The target, a YbaB/EbfC family DNA-binding protein from Pseudonocardiaceae: MTTDPDAMLAGWRQQIDQKMQQAQQLQDAAKAVQVSQTSRDGVVTVTVDHTGNLVGLDLADAVLRKRPAEISGEVLDTLRQAQSKLAERMRDVMQPVTGDDSDTLEAVVTGFRERFPEAENDTAPTCHPAPADDEDDEDGSWMDRRRGF

The starting design, an 85-residue minibinder: SGESEVERAIRRFLVNELVEQIRRGYEPAPDDESLRRYAERLIEEAEERGIDWIEALHELPPEVLRAIRPVVVMRALRRRRRRRQ

Computed backbone of the complex, before any changes:
Amino acid sequence: MTTDPDAMLAGWRQQIDQKMQQAQQLQDAAKAVQVSQTSRDGVVTVTVDHTGNLVGLDLADAVLRKRPAEISGEVLDTLRQAQSKLAERMRDVMQPVTGDDSDTLEAVVTGFRERFPEAENDTAPTCHPAPADDEDDEDGSWMDRRRGF
Amino acid sequence: SGESEVERAIRRFLVNELVEQIRRGYEPAPDDESLRRYAERLIEEAEERGIDWIEALHELPPEVLRAIRPVVVMRALRRRRRRRQ
């Protein structure tokens, strides 16, 4: 019978101590995460930490040619882009640490995706089962011609 | 709350482990007193490790919670007395 209470407790102590050690390793890895994102025109660079807080903002000299509303919009867009990458970045950093405990990793990644949704046109493959590209148009112009309507 | 997503996930995982261990002791326990002693030991170990055993109570099946309720009440009263000091 697997019901000896002392044996069950001793087994649990060993298991939970290992999980506590893994938790510390995960927390250390997560706390080191930062995501830097640069705007498309290179003028704004933001950095967010593992909580999604803005911890760095760098503006190139070209920002002085922009109106205040343009600057604000570009900063907020760049911030949103940086935050949207946290879930994927967290997965990349934590996966080597989790070993067999993929449930903890998925819970973390899901939480970040709920707070900071990824863009619709992310780099992940489409959910379409067949190859949808069809090698129709060259990649450089697909945004305007392939899906414009 | 000031709790990060990683901290929340780890806390929930540890709570779920405690819930599973209490559940595993319920079926083989020959009586409610044996289950209460086992649960009391687990809760004590969880407190030493900072695991939120009160949250675990919300995940237990009602029949298990009912069986260990005296342990839960006594531990909760002890925690409140320590905070007052």

The site was mostly helical. The binder's first helix lay along the target from Trp12 to Ala30 and reached Val108, Phe112 and Arg115, while its second helix covered target residues from Pro5 to Met20. None of these binders was made or assayed, so every structure and outcome here is a computed prediction.

The first mutant had threonine in place of binder Ile10, which had rested on target Ala23. For this mutant, we'd expect stronger binding than for the starting design. Thr10 kept Ala23, added Leu26 and hydrogen-bonded to target Gln27. Binder Val6 and Glu7 also met Gln27, and Glu7 formed a salt bridge with target Lys31. Threonine probably suited this partly polar patch by offering both a methyl and a hydroxyl. This became the baseline.

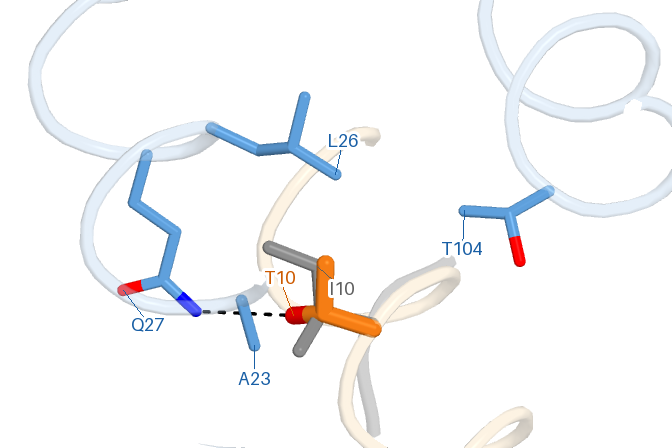
Threonine in place of Ile10 near target Ala23, Leu26 and Gln27, with the old side chain gray, the new one orange and target residues blue. Dashes in these pictures mark polar contacts in a single prediction; only those that persist from model to model count as bonds in the text.

Next came threonine in place of Ser4, a binder loop residue with no steady target contact. The mutant was predicted to perform on par with the baseline. Thr4 only grazed target His50 and Thr51, binder Ala9 gained contact with Val108, and the Glu7 salt bridge disappeared. The position was probably too peripheral to matter, and serine stayed.

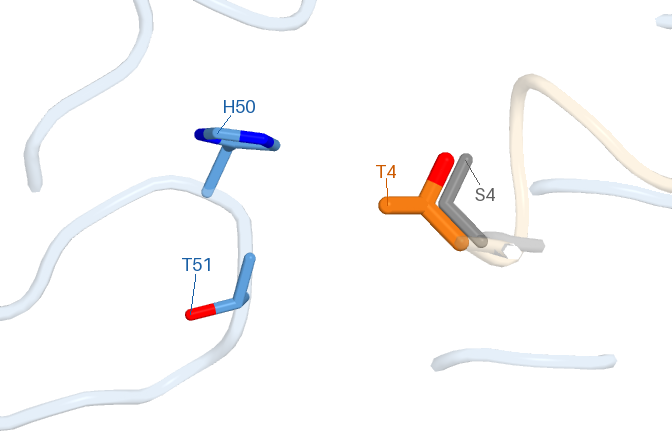
Threonine in place of Ser4, with target His50 and Thr51.

One mutant combined methionine in place of binder Phe13, proline in place of Gln21 and serine in place of Ala67. Phe13 had touched target Lys19 and Asp101, Gln21 had touched Trp12, and Ala67 had no regular partner. What these swaps produced was much weaker predicted binding, with no reliable placement on the target. Proline may have distorted the first helix, but the effects couldn't be separated, and the baseline stood.

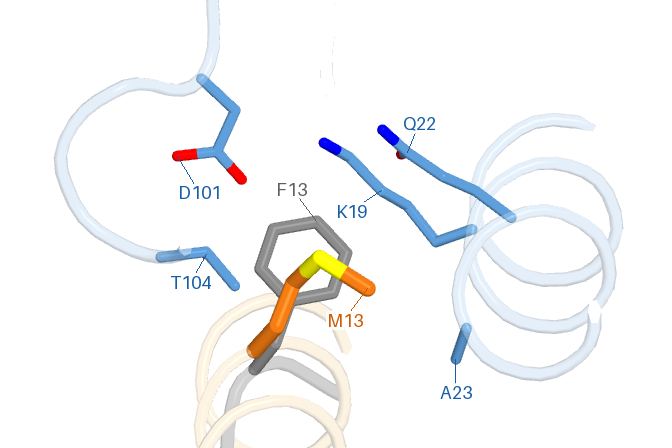
Methionine in place of Phe13, with target Lys19, Gln22, Ala23, Asp101 and Thr104.

Alanine then went in place of Leu42, which sat on the binder's second helix against target Leu9 and Trp12. Here we'd expect far weaker binding than the baseline's. No convincing complex emerged, likely because a lone methyl couldn't fill the hydrophobic space beside those side chains. Leucine stayed.

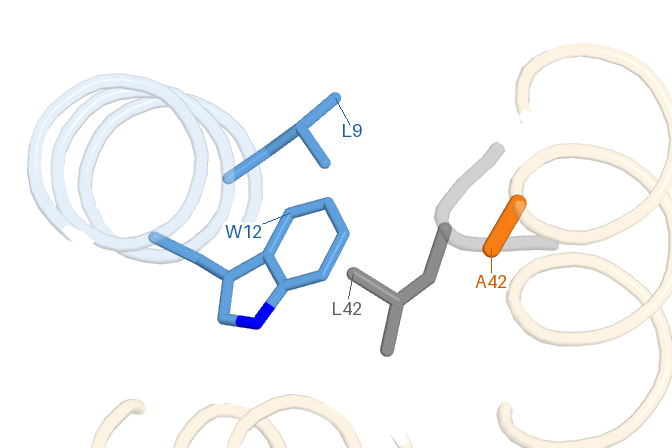
Alanine in place of Leu42, overlaid on the baseline pose beside target Leu9 and Trp12.

Another mutant carried arginine in place of binder Gln21, the neighbor of target Trp12. Against the target, it performed far worse in the prediction and was dropped. Its position on the target was uncertain, so I can only guess that a long, charged side chain fitted poorly beside the tryptophan.

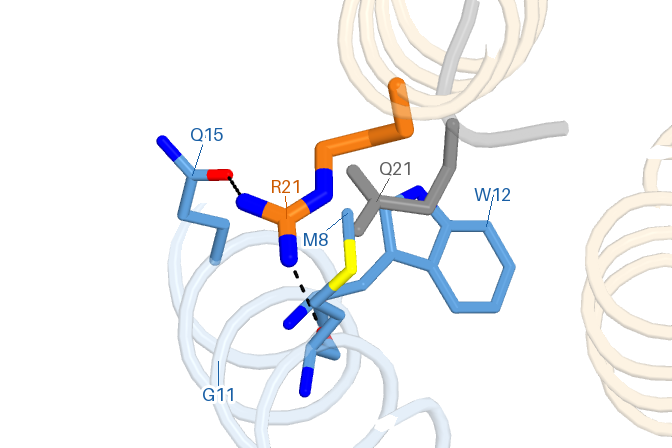
Arginine in place of Gln21, with target Met8, Gly11, Trp12 and Gln15.

Glycine in place of the same Gln21 removed the side chain that had leaned on Trp12. The result was essentially unaltered predicted binding. Gly21 just brushed the ring and the Glu7 salt bridge was lost, but binder Glu17 gained a backbone hydrogen bond with Trp12, Pro28 met target Met8, and Ala9 met Val108. Those gains may have compensated, and an empty space seemed easier to tolerate than arginine. The baseline kept glutamine.

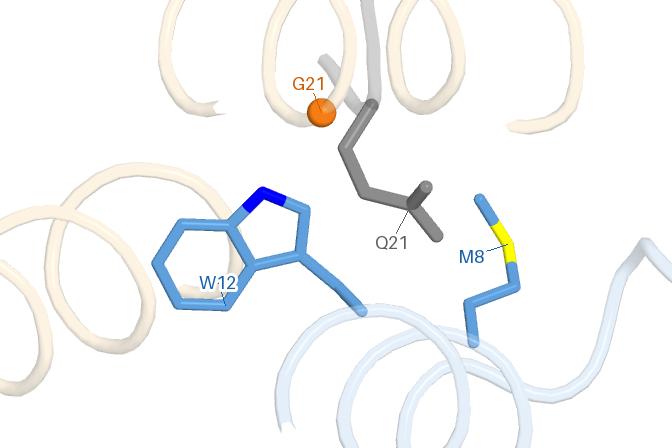
Glycine in place of Gln21, with target Met8 and Trp12.

The next binder had lysine in place of Glu17, tryptophan in place of Leu18 and aspartate in place of Leu42. Glu17 had contacted target Ile16, both leucines had contacted Trp12, and Leu42 had also touched Leu9. We'd expect this mutant to bind much more weakly than the baseline. It found no dependable pose and was discarded. A charge at hydrophobic position 42 was a plausible cause, though the other swaps may have contributed.

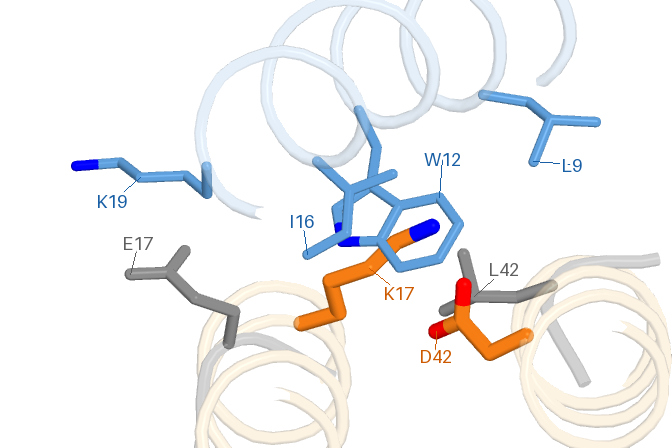
Lysine in place of Glu17 and aspartate in place of Leu42, overlaid on the baseline pose with target Leu9, Trp12, Ile16 and Lys19.

Tyrosine was tried in place of binder Val6, which had nestled among target Leu26, Gln27, Ala30 and Val108. The modelled mutant performed far worse than the baseline. Tyr6 touched Ala30 and Phe112, but the binder shifted, losing Thr10's hydrogen bond and Glu7's contacts with Gln27 and Lys31. The ring was probably too large for the space, so valine stayed.

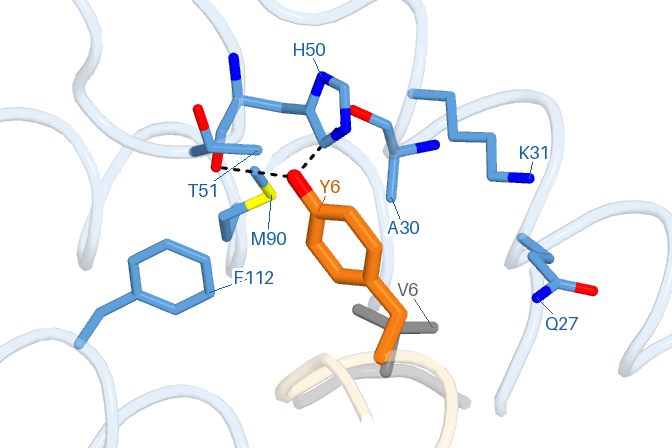
Tyrosine in place of Val6, with target residues including Gln27, Ala30, Lys31 and Phe112.

Then came tryptophan in place of binder Phe13, alanine in place of Leu18 and phenylalanine in place of Arg41. Phe13 had lain against target Lys19 and Asp101, and Leu18 against Trp12, while Arg41 had paired with Asp6 and leaned on Leu9. Together the swaps produced far weaker predicted binding, without a trustworthy pose. Added bulk, lost packing or the missing charge could each have been responsible. None was kept.

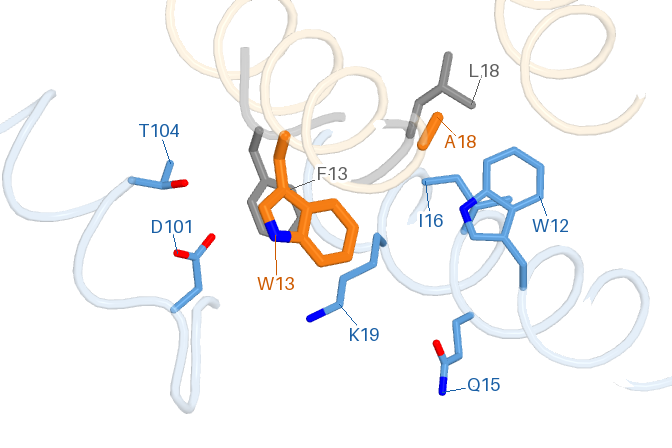
Tryptophan in place of Phe13 and alanine in place of Leu18, overlaid on the baseline pose with target Trp12, Ile16, Lys19 and Asp101.

A further mutant put proline in place of binder Glu17, glutamate in place of Gln21 and alanine in place of Leu42, whose target partners had been Ile16, Trp12, and Leu9 with Trp12, respectively. For this combination, we'd expect much weaker binding than the baseline's. It couldn't be placed with confidence and was set aside. Ala42 had done the same alone, so this said little about the other swaps.

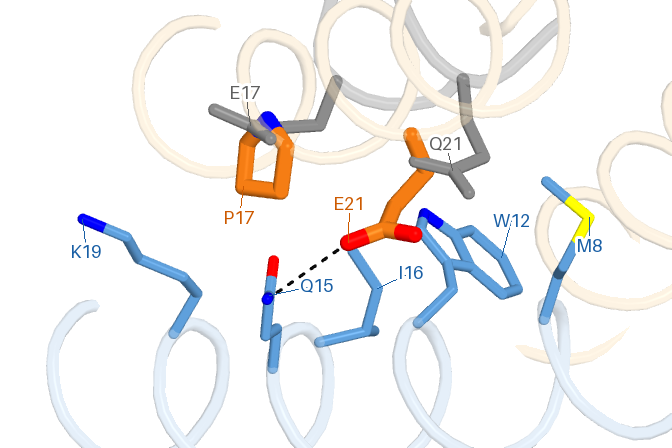
Proline in place of Glu17 and glutamate in place of Gln21, with target Met8, Trp12, Ile16 and Lys19.

Leucine in place of binder Arg41 changed only the residue that had bridged to target Asp6 and lain across Leu9. This mutant performed far worse in the prediction, with no settled binding mode. Leucine, like phenylalanine, offered hydrophobic surface but no partner for Asp6, which suggested that the charge mattered. Arginine stayed.

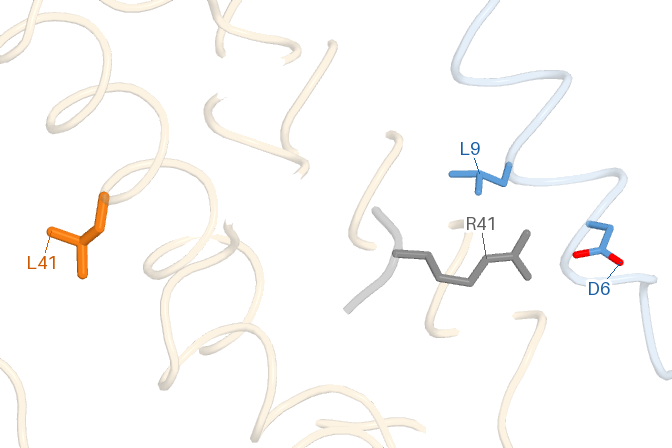
Leucine in place of Arg41, overlaid on the baseline pose beside target Asp6 and Leu9.

Phenylalanine in place of binder Tyr38 took the hydroxyl off a ring that had covered target Pro5 and Met8. What this produced was a large drop in predicted binding. Phe38 sat on Met8 and Leu9 instead, the binder moved, and the Thr10 hydrogen bond and Glu7 salt bridge both broke. The contacts didn't explain why the hydroxyl mattered so much. The baseline was unchanged.

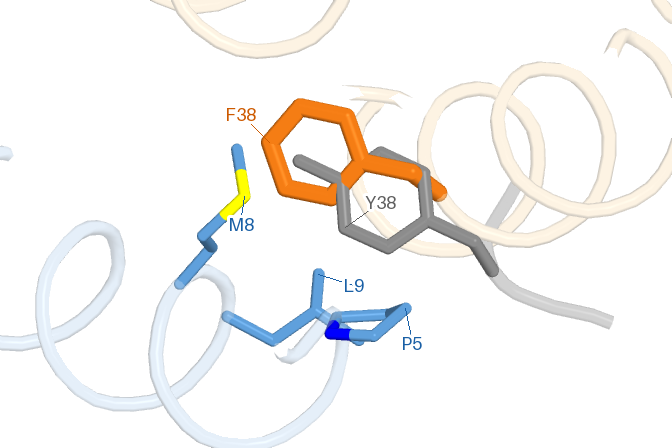
Phenylalanine in place of Tyr38, with target Pro5, Met8 and Leu9.

Another combination had methionine in place of binder Phe13, proline in place of Glu17 and glutamate in place of Pro28. Phe13 had touched target Lys19 and Asp101, Glu17 had touched Ile16, and Pro28 had skimmed Thr2 and Thr3. For this mutant, we'd expect stronger binding than the baseline's. Met13 stretched across Lys19, Gln22, Ala23, Leu26 and Thr104, Pro17 sat on Ile16 and Lys19, and Glu28 reached Met1. Binder Thr10 and Arg24 gained packing on Gln27 and Met8, respectively, while Glu7 left Gln27.

Flexible methionine may have followed the surface better than a rigid ring, but no swap could be credited individually. Met13 and Pro17 had each appeared in an unsuccessful combination, which shows how companion swaps can obscure a usable residue. All three entered the baseline.

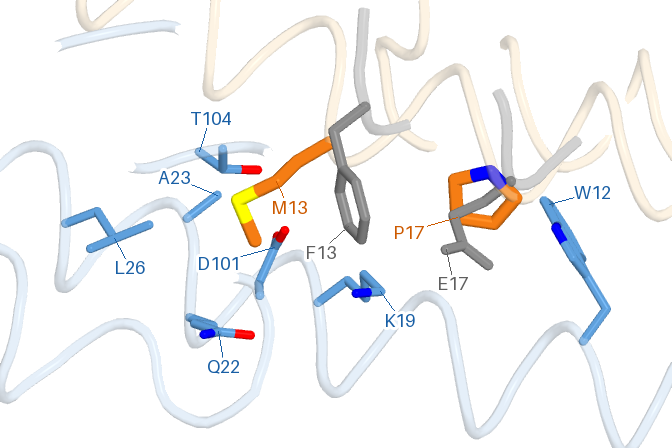
Methionine in place of Phe13 and proline in place of Glu17, with target residues including Lys19, Gln22, Ala23, Leu26 and Thr104.

Proline was then put in place of Glu5, at the start of the binder's first helix. The glutamate had contacted target Gly111 and Phe112 and formed a salt bridge with Arg115. Against the target, the modelled mutant performed better than the baseline. Pro5 gave up Arg115 but kept Gly111 and Phe112, and binder Val6 now reached Phe112 too. Proline fits well in a helix's first turn, and snug nonpolar packing probably outweighed the salt bridge. The swap was carried forward.

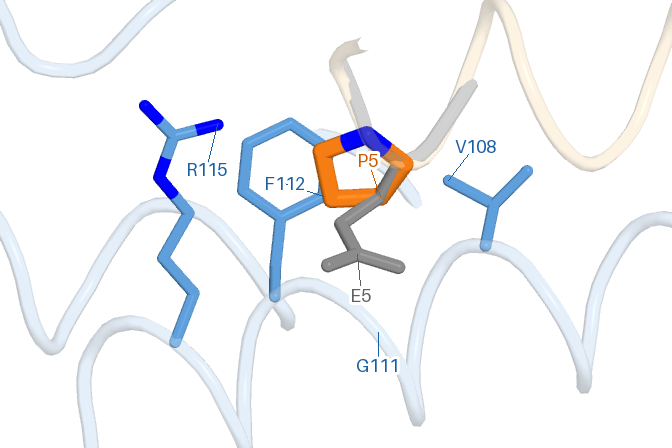
Proline in place of Glu5, with the previous binder overlaid on the new pose beside target Val108, Gly111, Phe112 and Arg115.

Leucine went in place of binder Gln21, which by now both touched target Trp12 and hydrogen-bonded to the backbone of Met8. The swap produced weaker predicted binding. Leu21 lay against both residues but couldn't make that bond, and binder Pro17 lost Ile16. Since glycine had been tolerated on an earlier baseline, poor fit may have mattered as much as the missing bond. Glutamine stayed.

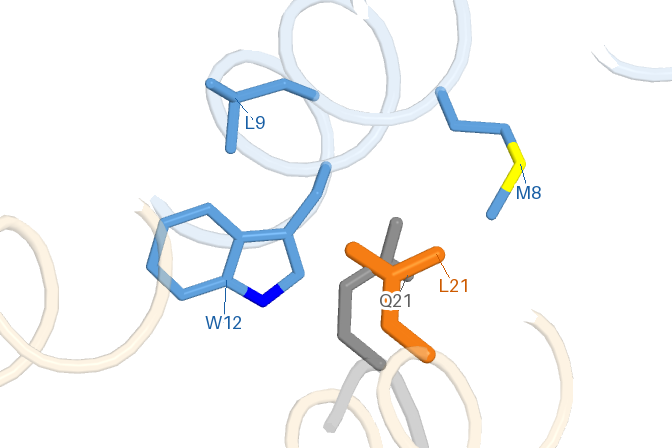
Leucine in place of Gln21, with target Met8, Leu9 and Trp12.

A triple mutant had leucine in place of binder Ala9, isoleucine in place of Leu14 and glutamine in place of Glu20. Ala9 had lightly touched target Thr104, Ala107 and Val108, Leu14 had covered Ile16, Lys19 and Met20, and Glu20 had no steady contact. Here we'd expect weaker binding than the baseline's. Leu9 pressed on Thr104 and Val108, Ile14 added Ala23, and Gln20 stayed clear of the target. However, binder Met13 lost Thr104 and Ala46 lost Trp12, so the reshaped side chains may have displaced their neighbors. These swaps weren't kept.

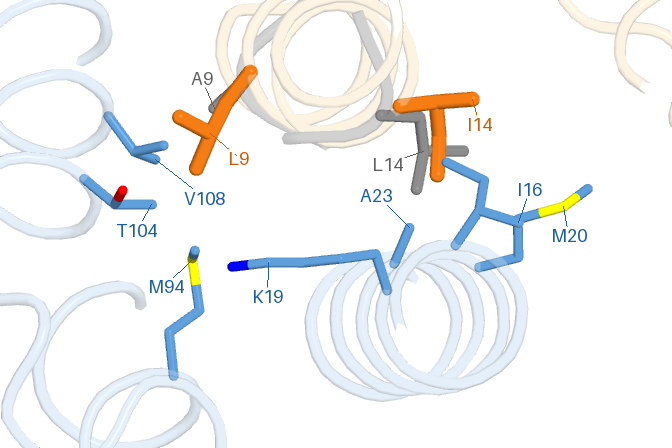
Leucine in place of Ala9 and isoleucine in place of Leu14, with target Ile16, Lys19, Met20, Ala23, Thr104 and Val108.

The best design overall carried Pro5, Thr10, Met13, Pro17 and Glu28, with Glu28 hydrogen-bonded to target Thr3 in the finished model. Its interface was confidently modelled, and it was predicted to bind far better than the start.

Its sequence: SGESPVERATRRMLVNPLVEQIRRGYEEAPDDESLRRYAERLIEEAEERGIDWIEALHELPPEVLRAIRPVVVMRALRRRRRRRQ

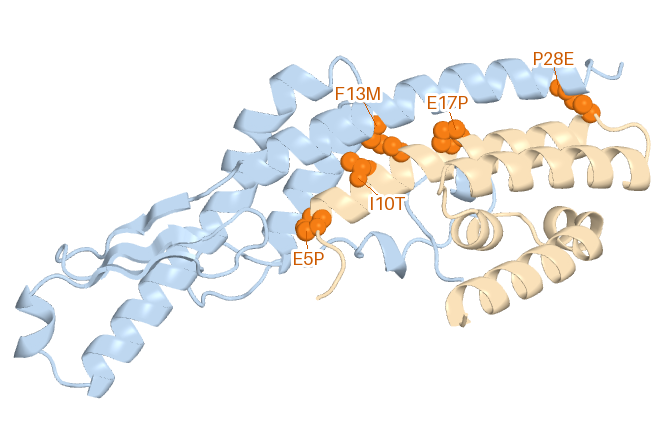
The final complex, with the target pale blue, the binder pale orange and side chains that differ from the start as orange spheres.

For this target, the predictions favored a close, modestly sized fit along the binder's first helix: proline at 5 against target Phe112, valine at 6 beside Ala30, and threonine at 10 to bond with Gln27. Methionine at 13, proline at 17 and glutamate at 28 were supported only as a set. Around target Met8, Leu9 and Trp12, they favored tyrosine at binder position 38, leucine at 42 and glutamine at 21, where glycine was also tolerated, along with arginine at 41 to pair with target Asp6. They argued against a large ring at 6, arginine or leucine at 21, removing the hydroxyl at 38, losing the charge at 41 and shrinking the side chain at 42.